Designing a minibinder against the ethanolamine ammonia-lyase small subunit

The target was the ethanolamine ammonia-lyase small subunit: MTDGTEDKPDGAVAADPGGNPWSALRRHTAARIALGRSGDGLPTRHLLDFQLAHARARDAVHLAFEPEAIAAALPGHVCVTVRSRARDRAAYLQYPDLGRKLDPEDLPLLRRGEHDVVFVLADGLSARAVHDHAAALLTATLGLLPDWRVAPVVLARQARVALGDDIAMTLGAAAVVMLIGERPGLSAADSLGAYLTFRPRPNLQNADRNCVSNIRPDGLAIPLAARKLAFLLTEARRLKLSGVGLKDDFPAELLEPAAVALEATRRD

The starting binder was: SLFDDLKKMAEELKKTIPEEIAEKFKENIEAIKEKFPDPEDLDAPLFYFSLELMKNLDNVEAVVKKMDEFLAEH

A model of the two together, with the target as the first chain:
Amino acid sequence: MTDGTEDKPDGAVAADPGGNPWSALRRHTAARIALGRSGDGLPTRHLLDFQLAHARARDAVHLAFEPEAIAAALPGHVCVTVRSRARDRAAYLQYPDLGRKLDPEDLPLLRRGEHDVVFVLADGLSARAVHDHAAALLTATLGLLPDWRVAPVVLARQARVALGDDIAMTLGAAAVVMLIGERPGLSAADSLGAYLTFRPRPNLQNADRNCVSNIRPDGLAIPLAARKLAFLLTEARRLKLSGVGLKDDFPAELLEPAAVALEATRRD
Amino acid sequence: SLFDDLKKMAEELKKTIPEEIAEKFKENIEAIKEKFPDPEDLDAPLFYFSLELMKNLDNVEAVVKKMDEFLAEH
């Protein structure tokens, strides 16, 4: 049974009436494929594992970004939706520079003000991560920053990290935190990253930012990520900088196992 | 990493397609890494071509050609 009809991928079976869906794979292996379901004509375990991970990653990358659903999870916040210059997922994936620039048609949606921070919730490589985790992370982080002047939340389509610089400059925000979907990997499709930049300005690089990455239930948990972000924001404002000059030397309580993290929470 | 996973895929493809084509695919993956040294920039085009590969397992030569065109544009 292992060599039976299950040797045929769904699409390839439909395309090959000769009974060998793999006839287009290929010239120097054609005789083995034409003989049918020999062990060498079947996908290896590694190929099958890659195909499964690819299907999961494909679904995560093409999951629709739904800003209205995210805004519904943030009822105490004004939310504004903007776009990068990347017109669709294909452009976003192939041309990084398009995802770094704000669509000029959306400039009027961003009102300049006196803001300590703006949070940008962005699809990035995975809209799943933003949908699953961003509202809860934002809420937990702002709970640790009660005296901060927070700009309207910005929901950004087809966005790379540097788009947050354009958004923050337009709003007049002193700092920006990009909550953005990370690459869907073979082991995780829902990983969220948070990138902090103090005094956003043109032509910044990721060395000018601080990052809290791998935010998901099986990675860095939201309560700990929120404490790390609040610490970094407070230090960035005090030092008036971000990036290499802002050390990620978190208090030992934040870096220890769960028992130490629980103790640090009680000290709030 | 996706880069490492695609290199493994290129080796597995040698079992089912001409070795020369699988080697060219691997070379193009490495060339993309050279063009996009920032990991944030690298994973998006690698993922794009992983999607193209899975759609075209019966014609990997066409994927290699698209990668050549992409590399020429960048």

Nothing was measured at the bench; all structures and all effects on binding were computed predictions.

1. The first mutant changed methionine 54 to leucine, in the binder's third helix, and it scored level with the starting design. Methionine had rested against target Phe50, Gln51 and His54. Leucine kept Phe50 and His54 and traded Gln51 for target Trp22, while the first helix lost some contact with target Thr44. Either hydrophobic side chain apparently suited this largely aromatic patch. Methionine was retained.

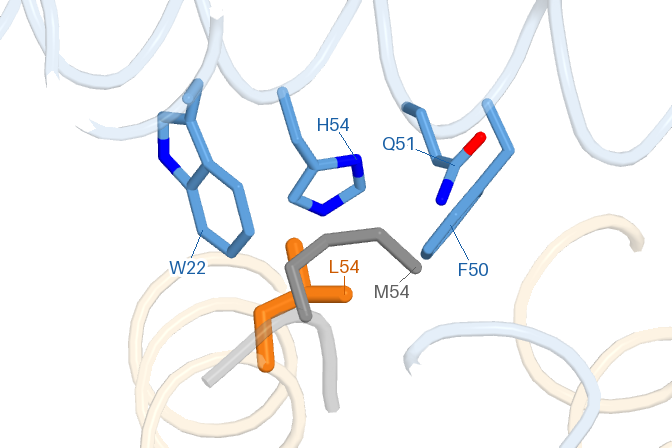
Methionine 54 to leucine, with the old side chain in gray, the new one in orange, and target Trp22, Phe50, Gln51 and His54 in blue. These views use one predicted model apiece and draw its polar contacts as dashes; some don't hold up in repeat predictions, and the text doesn't count them.

2. Changing alanine 44 to tryptophan, also in the third helix, gave a poorer predicted binder than the starting design. Alanine had sat against target Leu93. The mutant could not be placed reliably on the target, so there were no new contacts to interpret. Possibly the bulky indole did not fit where a methyl group had. Alanine stayed.

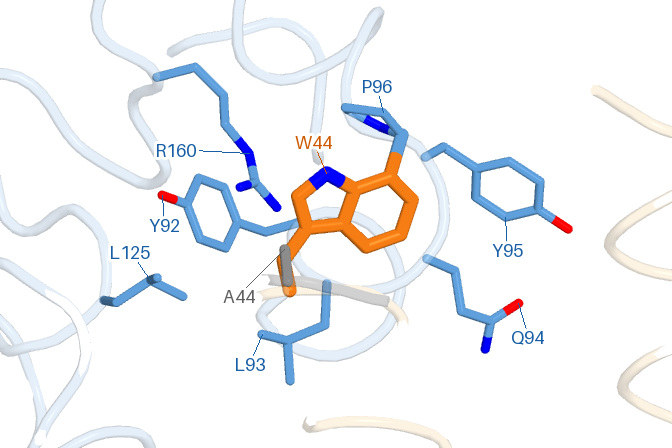
Alanine 44 to tryptophan, shown with target Tyr92 through Pro96, Leu125 and Arg160.

3. The replacement of leucine 51 to glutamate outperformed the starting design in silico. From the third helix, leucine had contacted target His54 and Arg58. Glutamate kept His54, left Arg58 and formed a hydrogen bond with target His62. The binder also shifted, and its Phe47 met target His54. A carboxylate can accept a hydrogen bond from histidine as leucine cannot, which plausibly explained the gain. This mutant became the current lead.

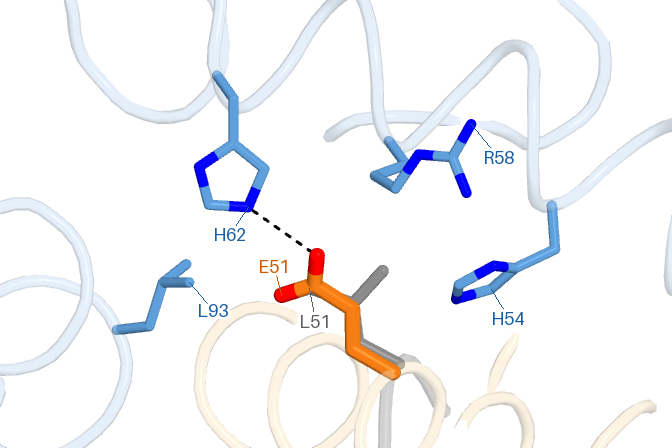
Leucine 51 to glutamate among target His54, Arg58, His62 and Leu93.

4. In the first helix, lysine 8 to histidine ranked about the same as the current lead. Both side chains only grazed target His46. Although the binder moved, this position seemed too peripheral to matter much, and the replacement was not kept.

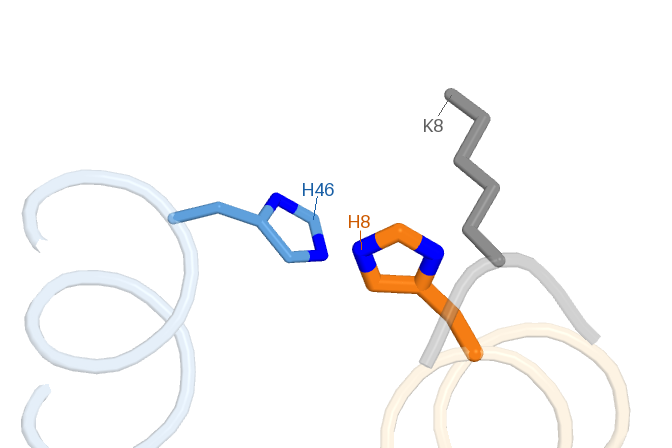
Lysine 8 to histidine beside target His46.

5. Proline 39 to aspartate, at the start of the third helix, scored above the current lead. Neither residue made lasting contact with the target, so direct contacts did not explain the result, though the binder settled differently. Aspartate often suits the amino end of a helix, and its charge may have complemented the target's arginines at a distance. Asp39 was carried forward with Glu51.

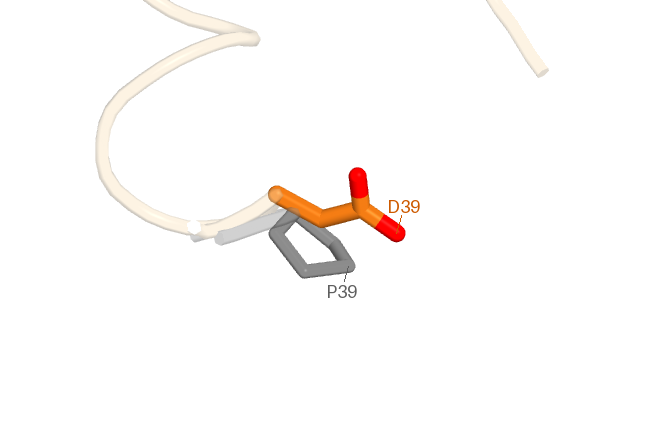
Proline 39 to aspartate, with no target residue near enough to be drawn.

6. With threonine 16 to valine, in the first helix, the modelled interaction was essentially unchanged in strength. Threonine had brushed target Leu42, and in the repositioned complex valine brushed target Leu25 instead. Exchanging a hydroxyl for a methyl probably mattered little at the fringe of the interface. The current lead kept its threonine.

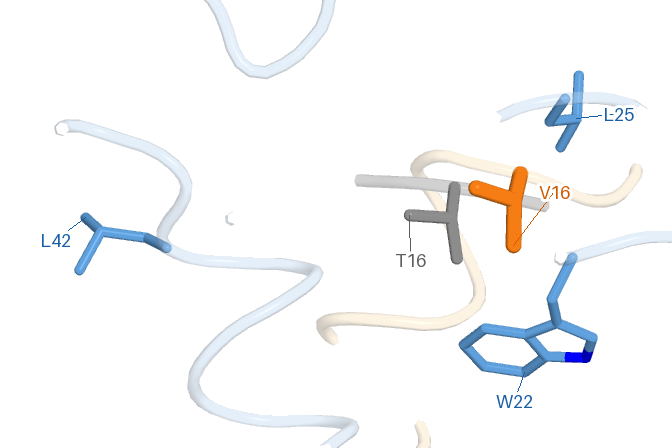
Threonine 16 to valine, shown with target Trp22, Leu25 and Leu42.

7. Methionine 9 to lysine, again in the first helix, ranked lower than the current lead. Methionine had nestled against target Leu47 and Phe50, whereas lysine hardly reached Leu47. As the binder shifted, its Leu6 left target Phe50, and its Glu12 lost both a hydrogen bond to target Thr44 and contact with target His46. A charged amine is costly to bury against nonpolar residues, which likely loosened this stretch of helix. The replacement was dropped.

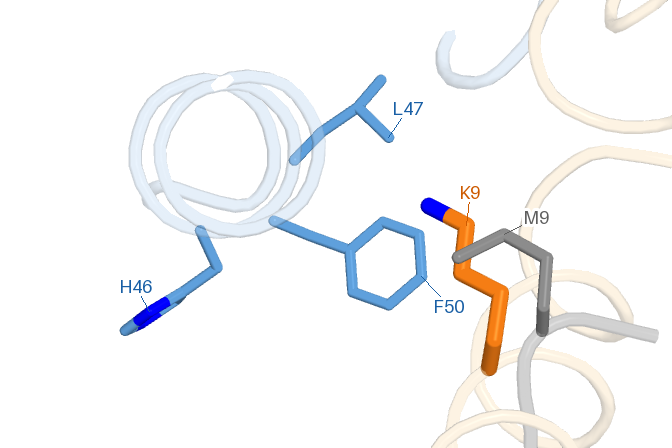
Methionine 9 to lysine near target His46, Leu47 and Phe50.

8. The next mutant changed glutamate 51 to valine and scored far below the current lead. Valine still touched target His54, but the packing and hydrogen bond with target His62 disappeared, and the binder moved. Leucine and valine had now both fared worse than glutamate here, and neither engaged His62. That pattern suggested a need for both reach and a hydrogen-bonding tip. Glu51 remained.

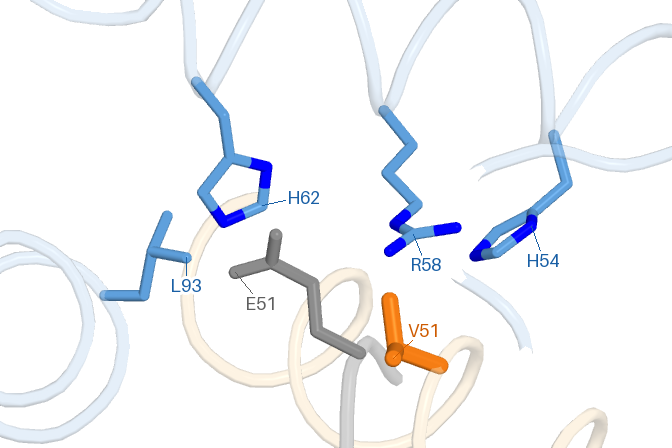
Glutamate 51 to valine among target His54, Arg58, His62 and Leu93.

9. At the binder's carboxyl terminus, histidine 74 to tyrosine underperformed the current lead in silico. Each ring lay against target Tyr95, and no contacts changed elsewhere, so the interface offered no clear reason for the decline. Histidine was kept.

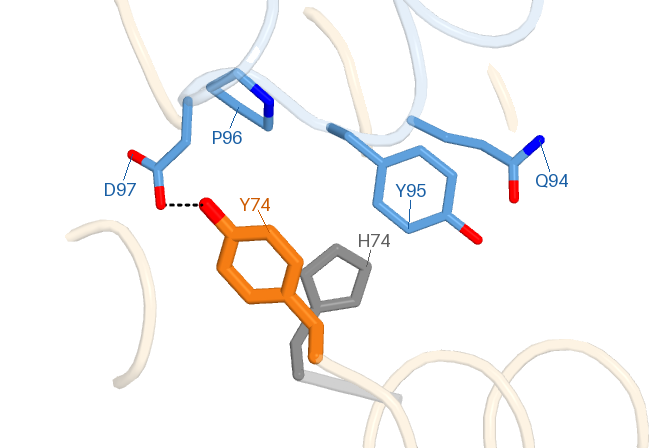
Histidine 74 to tyrosine, shown with target Gln94, Tyr95, Pro96 and Asp97.

10. Leucine 2 to isoleucine, early in the first helix, made a better predicted binder than the current lead. Leucine had lacked a consistent partner, but isoleucine lay against target Gly185 in a shifted complex, and binder Asp5 gained a hydrogen bond to the backbone of target Leu186. Farther away, binder Asp38 met target Asn206, while binder Glu40 exchanged its hydrogen bond to Asn206 for contact with target Arg160. Binder Asp41 and Asp43 stopped packing against target Pro96 and Arg183, respectively. Isoleucine's branching near the backbone may have fitted the target loop better, though the wider rearrangement could also have contributed. Ile2 joined the current lead.

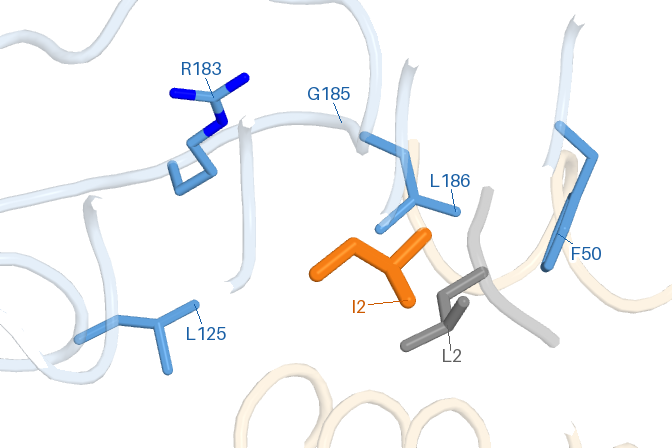
Leucine 2 to isoleucine, shown with target Phe50, Leu125, Arg183, Gly185 and Leu186.

11. After proline 45 to isoleucine, within the third helix, the modelled interaction grew stronger than in the current lead. Proline had only skimmed target Leu93, Pro96 and Arg160. Isoleucine pressed against Pro96 and made a backbone-to-backbone hydrogen bond with Leu93. Proline has no amide hydrogen to donate, so restoring an ordinary backbone may have helped alongside the added nonpolar contact. Elsewhere, binder Ile2 gained a backbone hydrogen bond with target Pro184, and binder Asp41 returned to Pro96. Binder Asp38 lost its packing against target Asn206, and binder Glu40 its backbone hydrogen bond to Arg160. Ile45 was carried forward.

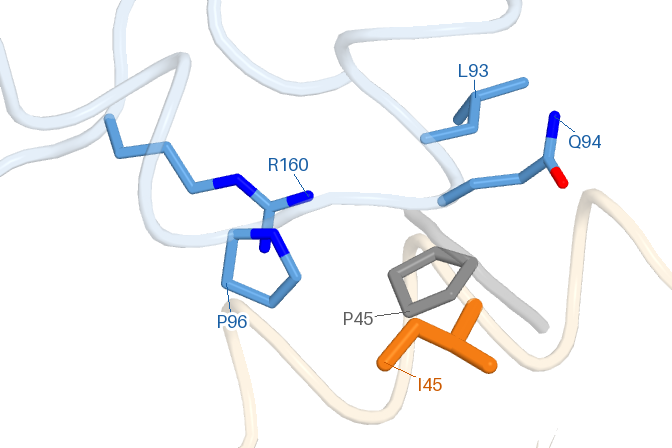
Proline 45 to isoleucine near target Leu93, Gln94, Pro96 and Arg160.

12. Glutamate 40 to arginine, a charge reversal early in the third helix, scored below the current lead. Glutamate had contacted target Arg160 and Val161, hydrogen bonding to the latter's backbone. Arginine instead bonded to target Tyr195 and to the backbone of target Gly181 and Glu182. The binder shifted and picked up contacts with target Phe50 and Gln94, but its Ile2 and Asp5 lost their links to the target loop from Pro184 to Leu186. A positive charge probably sat poorly beside Arg160, and the new bonds seemingly did not repay those losses. Glutamate stayed.

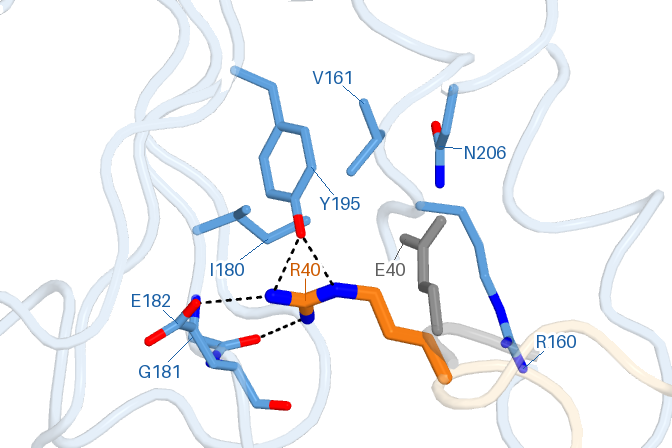
Glutamate 40 to arginine, shown with target Arg160, Val161, Gly181, Glu182, Tyr195 and Asn206.

13. In the loop after the first helix, isoleucine 17 to glutamate ranked far lower than the current lead. Neither residue held a regular contact with the target, yet the binder moved. Its Phe25 met target Phe50, while Ile2 and Asp5 again lost their bonds to the target loop. The effect was presumably indirect: isoleucine may have supported the binder's own hydrophobic core, where a charge would disturb the arrangement of the helices. The replacement was discarded.

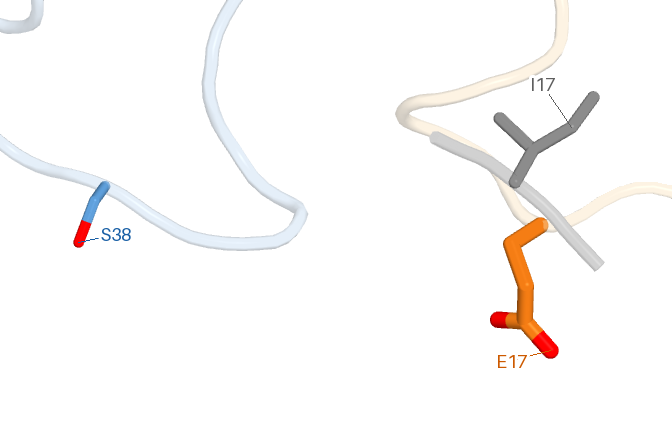
Isoleucine 17 to glutamate, shown with target Ser38.

14. Tyrosine 48 to serine, in the third helix, performed on a par with the current lead in silico. Like tyrosine, serine contacted target Leu93 and Gln94 and formed a hydrogen bond with Gln94. Binder Ile2 lost its backbone bond with target Pro184 but met target Leu186, and binder Glu40 regained its backbone bond to target Arg160. The aromatic ring thus appeared dispensable when a smaller hydroxyl-bearing residue reached the same partners. Tyrosine was retained.

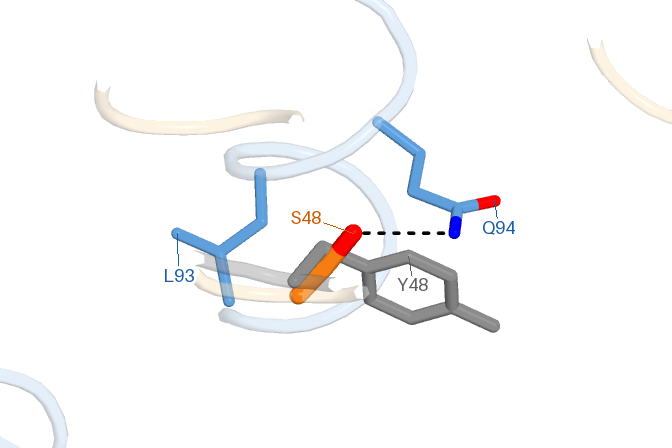
Tyrosine 48 to serine beside target Leu93 and Gln94.

The best design overall was mutant 11, which ranked far higher than the starting binder. It combined leucine 2 to isoleucine, proline 39 to aspartate, proline 45 to isoleucine and leucine 51 to glutamate.

Its sequence was: SIFDDLKKMAEELKKTIPEEIAEKFKENIEAIKEKFPDDEDLDAILFYFSEELMKNLDNVEAVVKKMDEFLAEH

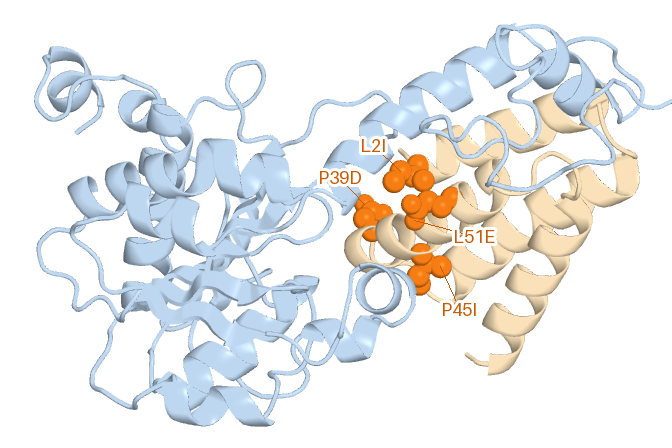
The final complex, with the target in pale blue, the binder in pale orange and the side chains that differ from the start as orange spheres.

The predictions favored a binder that engaged this target through its first and third helices. Nonpolar side chains covered the nonpolar patches: binder Leu6, Met9 and Met54 around target Leu47 and Phe50, and a small Ala44 with Ile45 at target Leu93 and Pro96. Binder Ile2 met the target loop around Gly185, and binder Phe47, though never varied, made broad contact from target His54 to Val61. Acidic residues were favored at binder position 51, facing target His62, at 40, beside target Arg160, and, for less clear reasons, at 39. Binder positions 8, 16, 48 and 54 tolerated the alternatives tried. The predictions argued against lysine at 9, glutamate at 17, arginine at 40, bulk at 44, proline at 39 or 45, an aliphatic residue at 51 and tyrosine at 74.